# Reshaping an antibody Fv against an AlpA family regulator

A lysine on a short strand sits in the middle of this binding site, offering both a charged side chain and backbone groups for hydrogen bonding. It belongs to the target, an AlpA family transcriptional regulator from Alphaproteobacteria.

Target sequence: MPNHPFPRTGYVRLSSILAPAGPIPVSKSTWWQGVKDGRFPKPHKLGPRTTVWKAEDIRSLFESEDAGDV

Starting Fv: VH: EVQLQQSGPGLVKPSQTLSLTCAISGDSITTNGKYWNWIRQSPSRGLEWLGRTEVHIIQYNDYAVSVKSRITINPDTSKNQFSLQLNSVTPEDTAVYYCARGSPDLYSEDDRWWFDVWGQGTMVTVSS VL: QAVVTQPASVSGSPGQSITISCTGTSSDVGDDFYASWYQQHPGKAPKLIIYESSTRPSGISYRFSGSKSGNTASLTISGLQAEDEANYYCSSEGAVPSFGGGTKVTVL

Computed backbone of the complex, before any changes:
Amino acid sequence: MPNHPFPRTGYVRLSSILAPAGPIPVSKSTWWQGVKDGRFPKPHKLGPRTTVWKAEDIRSLFESEDAGDV
Amino acid sequence: EVQLQQSGPGLVKPSQTLSLTCAISGDSITTNGKYWNWIRQSPSRGLEWLGRTEVHIIQYNDYAVSVKSRITINPDTSKNQFSLQLNSVTPEDTAVYYCARGSPDLYSEDDRWWFDVWGQGTMVTVSS
Amino acid sequence: QAVVTQPASVSGSPGQSITISCTGTSSDVGDDFYASWYQQHPGKAPKLIIYESSTRPSGISYRFSGSKSGNTASLTISGLQAEDEANYYCSSEGAVPSFGGGTKVTVL
Repeated sequence: MPNHPFPRTGYVRLSSILAPAGPIPVSKSTWWQGVKDGRFPKPHKLGPRTTVWKAEDIRSLFESEDAGDV
Repeated sequence: EVQLQQSGPGLVKPSQTLSLTCAISGDSITTNGKYWNWIRQSPSRGLEWLGRTEVHIIQYNDYAVSVKSRITINPDTSKNQFSLQLNSVTPEDTAVYYCARGSPDLYSEDDRWWFDVWGQGTMVTVSS
Repeated sequence: QAVVTQPASVSGSPGQSITISCTGTSSDVGDDFYASWYQQHPGKAPKLIIYESSTRPSGISYRFSGSKSGNTASLTISGLQAEDEANYYCSSEGAVPSFGGGTKVTVL
């Protein structure tokens, strides 16, 4: 992980979610299958080529690791 | 069940402004991922997309190049409605106008949209 | 502006299957052409019957199916019935949608 924690609020792109840049260690194809299956949050589509997720929804996928350690 | 109800005058004089309203029931204009569109249909041009608005996170408007200089689409979140204004109309603007809800593909990064709910249509004649 | 083309008319007898083609250019989306299909009876608004080339919305009969290959999408109506007589429009699903000219389906 970079020295900066994952954002607590706001919106993030997929490149900031998936490893190595982000906290979720799955492939792009696994991520999108998870969205289809309801295992991962649905995105917000803000316009052409602008697909984002709420940071809070992504944090809930790994929150027990971050929150439980505190 | 989602329904789109259109209103507005069916006769407009050349050089005037065409103004239509689309009321949404069974859904909210601010629903995540939904886009609110105007599409028209005429014998000479067939179905033609005019533009859309989205008001979920930010207000985003996108207009067809052919009408970009004359069109405004305004959302009204308090009334759960959106409007079309098309300025400086000519007889070429004579058409049936539809409002439509656009739904995006939420399961890939691709920019894909389709129109899953349509208003009843409003015949607008531009004639002196 | 992408151009989407369809045949002007297709006909079939009750119980038969018919197929309507929809050909787009690749300029909007490279090699990935996806289409939506709309049924329009006279005096009525269009109704979505297929999206993403092959997906049926809830409430649409299984007699309607869609497919794609290259820059061509196809709508197939199996078990043709009188109520299927209508105009059918395809549209590209890109950022600026482009509608075909429509195909009139006649049930003989």

None of these antibodies has been made or assayed, so every structure and outcome is a computed prediction. Numbering is sequential along each chain. Antibody residues are marked VH or VL, and unmarked residues belong to the target.

At the start, CDR-H3 meets that lysine, Lys45, and reaches helical residues such as Lys28 and Trp32. CDR-H1 and CDR-H2 engage His44, while VH Asp111 and VL Ala95 rest against Pro48. Each variant is built from and compared with the reference, the best design so far.

## 1. VH S108T

With S108T in CDR-H3, predicted binding is weaker. VH Ser108 hydrogen-bonds to Lys45 through its backbone. Threonine adds a methyl group near that backbone, but the variant cannot be placed reliably, so the cause is unclear. The starting design remains the reference.

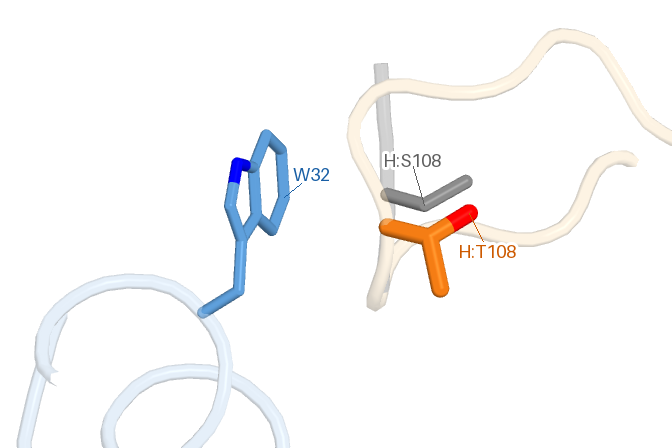
VH S108T near target Trp32, with the old side chain gray, the new one orange and the target blue. Throughout, dashed lines are the polar contacts of just the one model drawn; the discussion ignores those that don't recur across predictions.

## 2. VH N32S

N32S in CDR-H1 leaves predicted binding about the same. VH Asn32 lies against His44 and hydrogen-bonds to it, whereas the shorter serine only grazes it. That bond appears dispensable here, but the change is not kept.

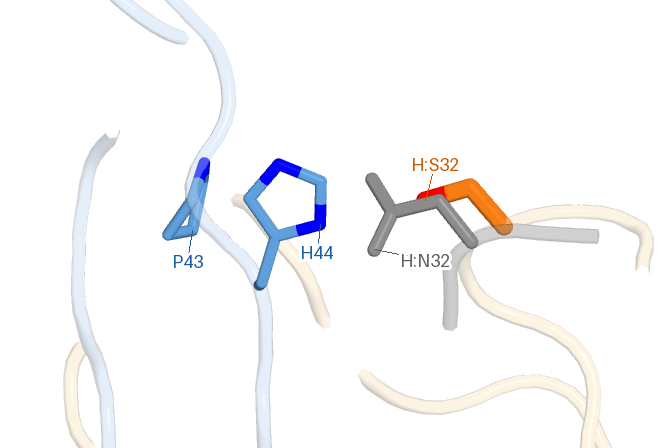
VH N32S beside target Pro43 and His44.

## 3. VH E54Q and S103T

Combining E54Q in CDR-H2 with S103T in CDR-H3 improves the modelled interface. VH Glu54 hardly reaches the strand, but glutamine hydrogen-bonds to the backbone of Lys45 and Gly47 and leans on Leu46. An amide can donate hydrogen bonds that a carboxylate cannot, which may explain the gain, although neither change is tried alone. VH position 103 makes no lasting contact either way.

Nearby, VH Asn32 replaces VH Tyr35 in bonding to the Lys45 backbone, and VH Leu106 shifts from Pro43 to Lys45. This variant becomes the reference.

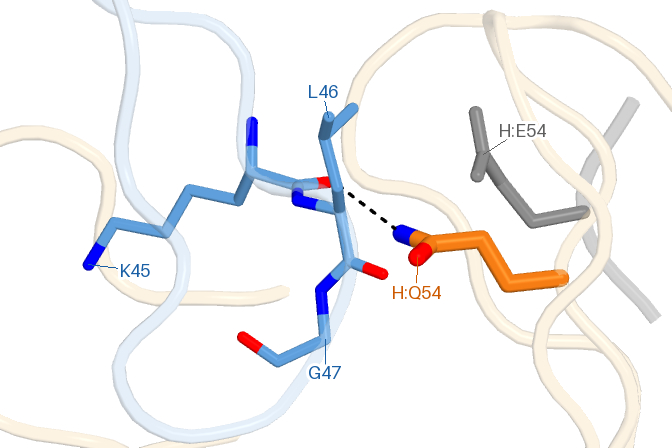
VH E54Q with target Lys45, Leu46 and Gly47.

## 4. VH Y60W and Y107K

The variant carrying Y60W in CDR-H2 and Y107K in CDR-H3 is a far poorer predicted binder. In the reference, VH Tyr60 covers Gly47 and Pro48, and VH Tyr107 lies across Val35, Lys36 and Lys42. A new lysine might be repelled by those target lysines, but the model yields no trustworthy arrangement to check. Both changes are dropped.

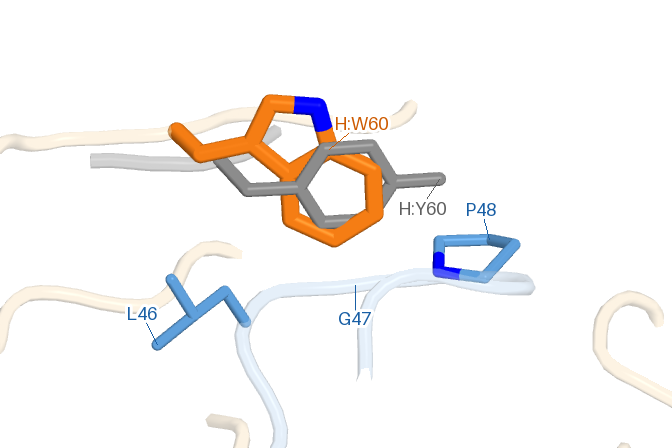
VH Y60W, overlaid on the earlier design's pose, with target Leu46, Gly47 and Pro48.

## 5. VH E109D and D110L

E109D and D110L, both in CDR-H3, make little difference to predicted binding. Though shorter, VH Asp109 preserves the salt bridge to Lys28 and the contact with Trp32. VH Leu110 only brushes Lys45, like the aspartate it replaces. The reference stands.

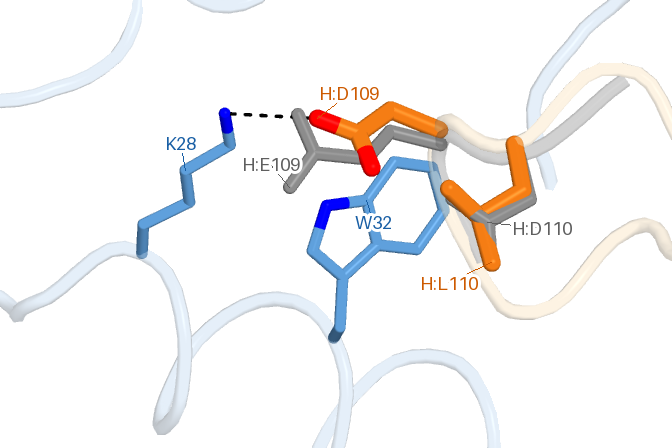
VH E109D and D110L with target Lys28 and Trp32.

## 6. VH D105N

Predicted binding is stronger with D105N in CDR-H3. The change removes a negative charge while preserving shape, and the residue's backbone still bonds to Lys45. VH Asn32 and VH Gln54 lose their bonds to the backbone of Lys45 and Gly47, respectively, so the contacts do not explain the gain. The change is carried forward.

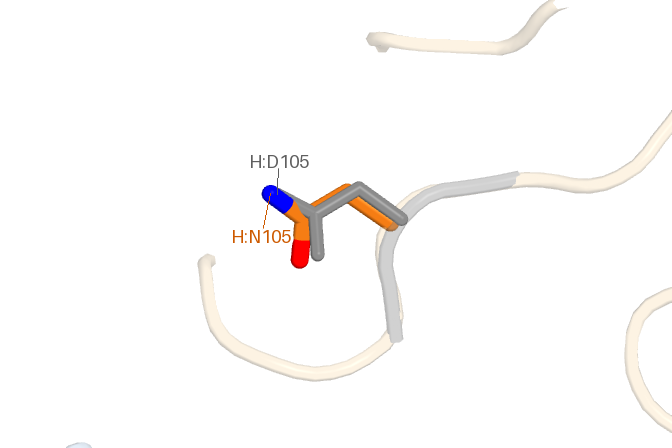
VH D105N, with no target residue near enough to draw.

## 7. VH Y107E

After Y107E, the modelled interface is about as good as before. Glutamate gives up the ring's contact with Val35, stays against Lys36 and forms a salt bridge with Lys42. Charge pairing plausibly offsets the lost nonpolar contact. The reference keeps its tyrosine.

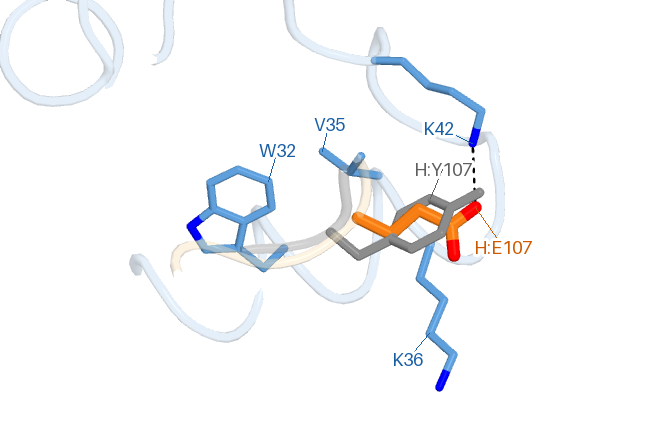
VH Y107E with target Trp32, Val35, Lys36 and Lys42.

## 8. VH R52S, I58F and D110H

With R52S and I58F in CDR-H2 and D110H in CDR-H3, the modelled interface deteriorates. VH Ser52 loses arginine's faint contact with Gly47 and Pro48, while VH Phe58 meets Leu46 as isoleucine does. VH His110 lacks the backbone bond to Lys45 that aspartate makes in the current reference, and VH Asp111 no longer rests on Arg49. These losses may outweigh the return of the bonds lost in variant 6. None of the changes is kept.

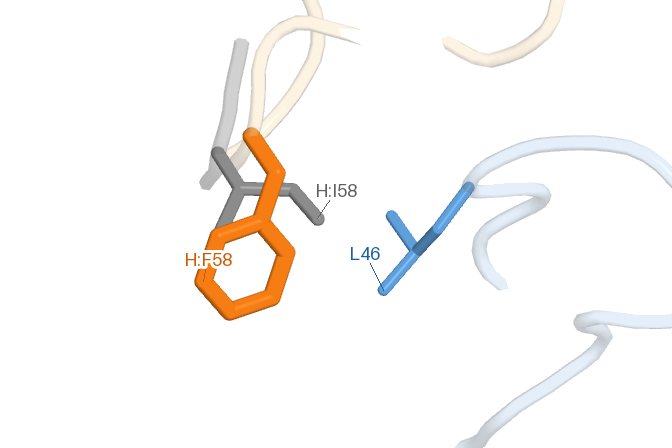
VH I58F beside target Leu46.

## 9. VH H56F and S108F

H56F in CDR-H2 and S108F in CDR-H3 make predicted binding much weaker. VH Phe56 touches His44 and Leu46 but cannot reproduce histidine's hydrogen bond to His44. The backbone bonds from VH positions 108 and 105 to Lys45 disappear, VH Ile57 leaves His44, and VH Ile58 leaves Leu46. VH Asn32 and VH Gln54 regain bonds to the strand, yet the new rings seem to disturb the fit. The reference is unchanged.

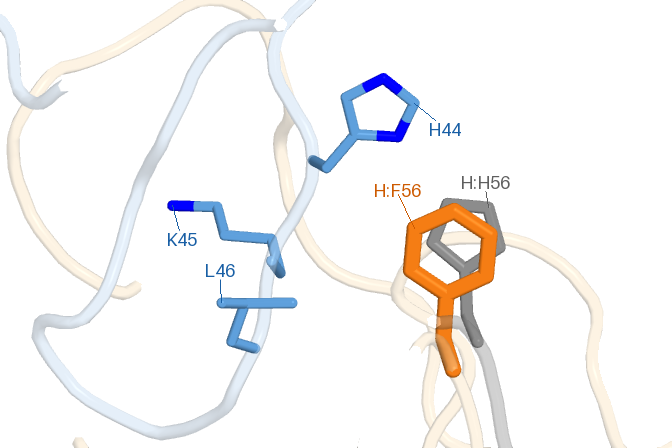
VH H56F with target His44, Lys45 and Leu46.

## 10. VH S108V and E109W

Pairing S108V with E109W gives a poorer predicted binder. VH Trp109 still meets Trp32 but has no charge to pair with Lys28. The backbone at VH positions 105, 108 and 110 stops bonding to Lys45, although VH Asn32 and VH Gln54 again recover their strand bonds. Either loss could matter, and the pair is discarded.

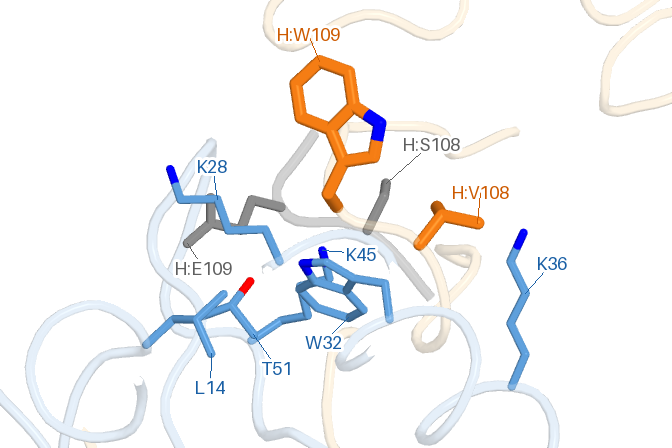
VH S108V and E109W among target residues including Lys28, Trp32 and Lys45.

## 11. VH I57M and N105Q

With I57M in CDR-H2 and N105Q in CDR-H3, the modelled interface deteriorates sharply. VH Met57 retains isoleucine's contacts with Tyr11, His44 and Leu46. VH Gln105 loses the backbone bond to Lys45 that both aspartate and asparagine support, suggesting that a shorter side chain suits this position. Methionine's flexibility may also carry a cost. Neither change is adopted.

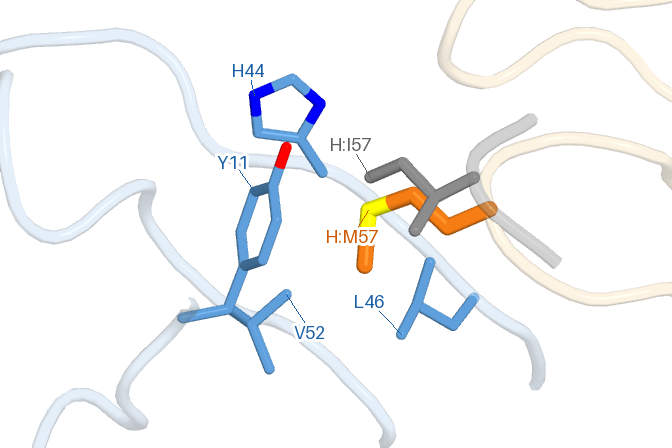
VH I57M with target Tyr11, His44, Leu46 and Val52.

## 12. VH T31S, P104A and S108T

T31S in CDR-H1, together with P104A and S108T in CDR-H3, yields a better predicted binder. VH position 31 has no stable contact before or after, and VH Ala104 loses proline's glancing contact with Lys45. VH Thr108 keeps the backbone bond to Lys45, though VH Asp110 loses its own. VH Asn32 trades contact with His44 for a bond to the Lys45 backbone.

S108T alone is unfavorable in variant 1, so context appears to matter. Removing the rigid proline might let the loop accommodate threonine, but no variant isolates that effect. All three changes enter the reference.

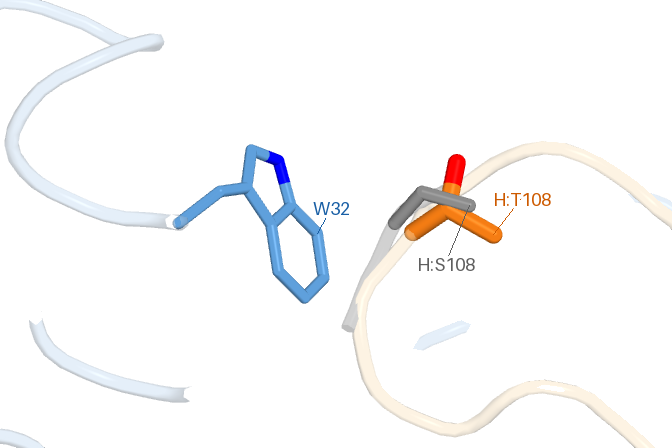
VH S108T near target Trp32.

## 13. VH N32L and Y60W

N32L with Y60W weakens predicted binding. VH Asn32 bonds to the backbone of Pro43 and Lys45, whereas leucine simply lies against Lys42 and His44. VH Trp60 keeps Gly47 but exchanges Pro48 for Leu46 and Thr50. VH Gln54 also loses its Lys45 bond, and VH Ile58 its Leu46 contact.

New bonds to Lys45 from VH Tyr35 and VH Asp110, and a contact between VH Asp62 and Pro48, apparently do not compensate. The reference holds.

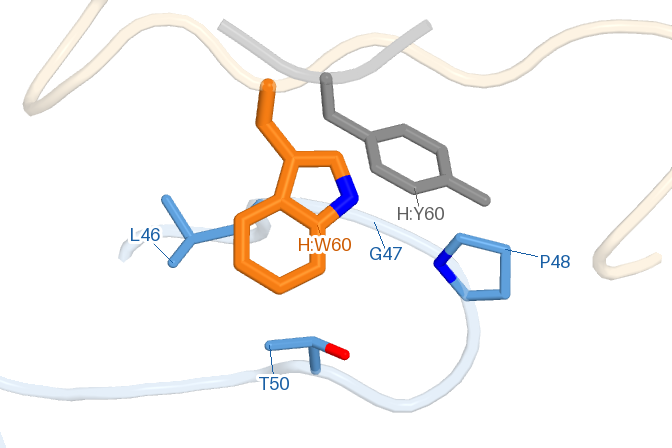
VH Y60W with target Leu46, Gly47, Pro48 and Thr50.

## 14. VH Y60F and D111M

Y60F and the CDR-H3 change D111M produce a much poorer predicted binder. Lacking tyrosine's hydroxyl, VH Phe60 only skims Gly47 and Pro48. VH Met111 stays on Pro48 but loses both the contact with Arg49 and the bond to its backbone, while VH Ile58 leaves Leu46. Polar groups may help seat the antibody on this target loop. Both changes are set aside.

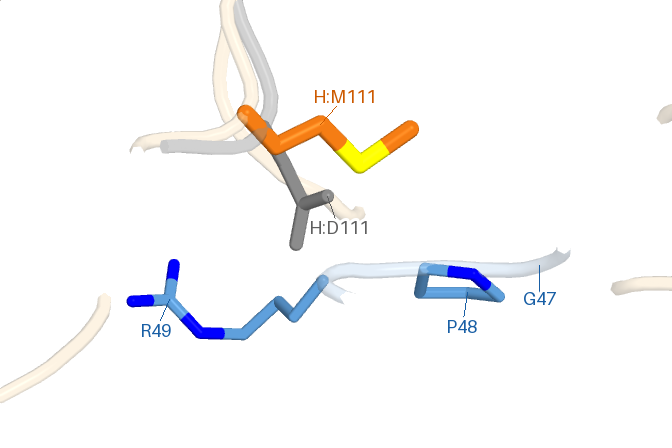
VH D111M with target Gly47, Pro48 and Arg49.

## 15. VH I58F and D111W

When I58F accompanies D111W, predicted binding is weaker. VH Phe58 maintains contact with Leu46. VH Trp111 spreads over Gly47, Pro48 and Arg49 without aspartate's hydrogen bond to the Arg49 backbone. VH Tyr60 moves from Pro48 to Leu46, and VL Ala95 also leaves Pro48, possibly crowded out by the large ring. The reference is retained.

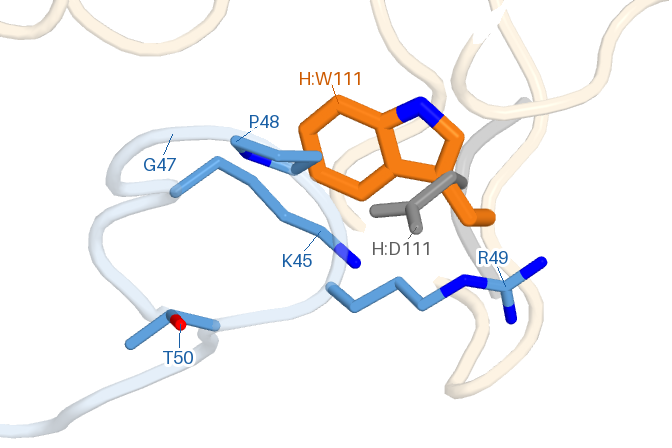
VH D111W among target residues including Gly47, Pro48 and Arg49.

## 16. VH V55N

V55N in CDR-H2 leaves predicted binding essentially level. Neither valine nor asparagine makes a persistent contact with the target, which fits that outcome. The change is not taken up.

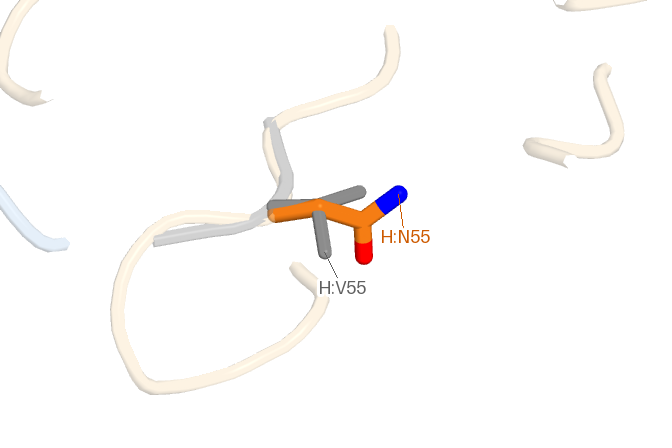
VH V55N, with no target residue close enough to show.

## 17. VH V55N and D110E

With V55N and D110E together, the modelled interface improves. Since V55N alone is neutral, the gain probably comes from D110E or from the combination. The contacts offer no explanation: VH Asn55 remains unengaged, and VH Glu110 only grazes Lys45, as aspartate does. VH Gln54 even loses contact with Leu46, and VH Glu109 with Trp32. Both changes are kept.

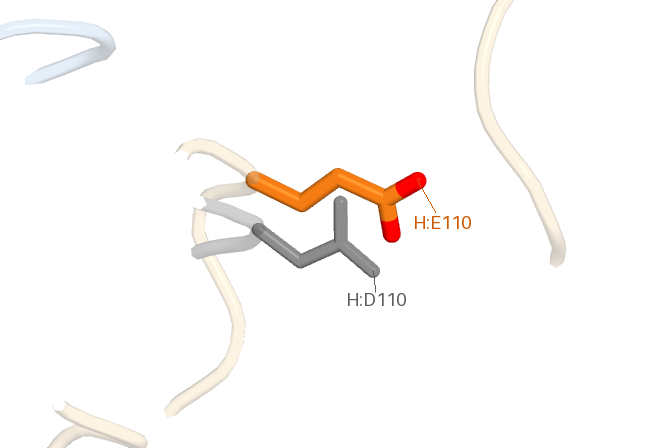
VH D110E, with no target residue within drawing range.

## What the target asks of a binder

Variant 17 is the best design overall, a far better predicted binder than the start, with a confidently modelled interface. It carries VH T31S, E54Q, V55N, S103T, P104A, D105N, S108T and D110E.

Final Fv: VH: EVQLQQSGPGLVKPSQTLSLTCAISGDSITSNGKYWNWIRQSPSRGLEWLGRTQNHIIQYNDYAVSVKSRITINPDTSKNQFSLQLNSVTPEDTAVYYCARGTANLYTEEDRWWFDVWGQGTMVTVSS VL: QAVVTQPASVSGSPGQSITISCTGTSSDVGDDFYASWYQQHPGKAPKLIIYESSTRPSGISYRFSGSKSGNTASLTISGLQAEDEANYYCSSEGAVPSFGGGTKVTVL

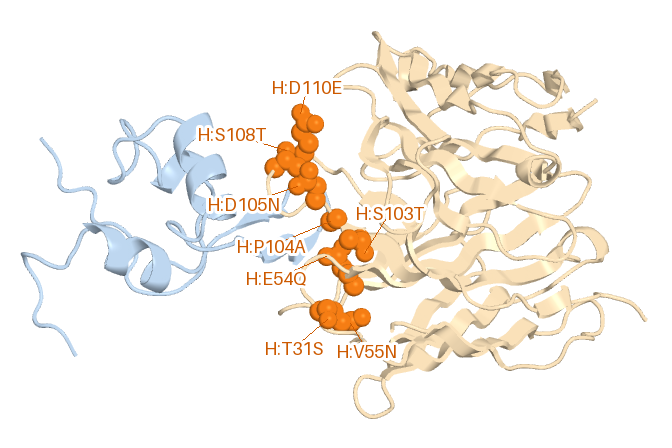
The final complex, with the target pale blue, the binder pale orange and side chains that differ from the start as orange spheres.

The predictions favor a hydrogen-bond network centred on Lys45. The amide residues VH Asn32 and VH Gln54 bond to its backbone, the compact polar residues VH Asn105 and VH Thr108 offer it their own backbones, and VH His56 bonds to neighboring His44.

Around this network, the models favor aliphatic VH Ile57 and VH Ile58 on the patch formed by Tyr11 and Leu46, with VH Tyr60 and the small VL Ala95 against Pro48. They also favor aspartate at VH 111 for the Arg49 backbone and an acid of either length at VH 109 for Lys28. VH 107 accepts tyrosine or glutamate.

The changes to avoid, according to these predictions, are those that trade a hydrogen bond or salt bridge for hydrophobic bulk, lengthen VH 105 or put a positive charge at VH 107. Each of these warnings rests on combined changes. Conservative substitutions are worth exploring even at the edge of the interface, where predicted gains can appear without any new contact.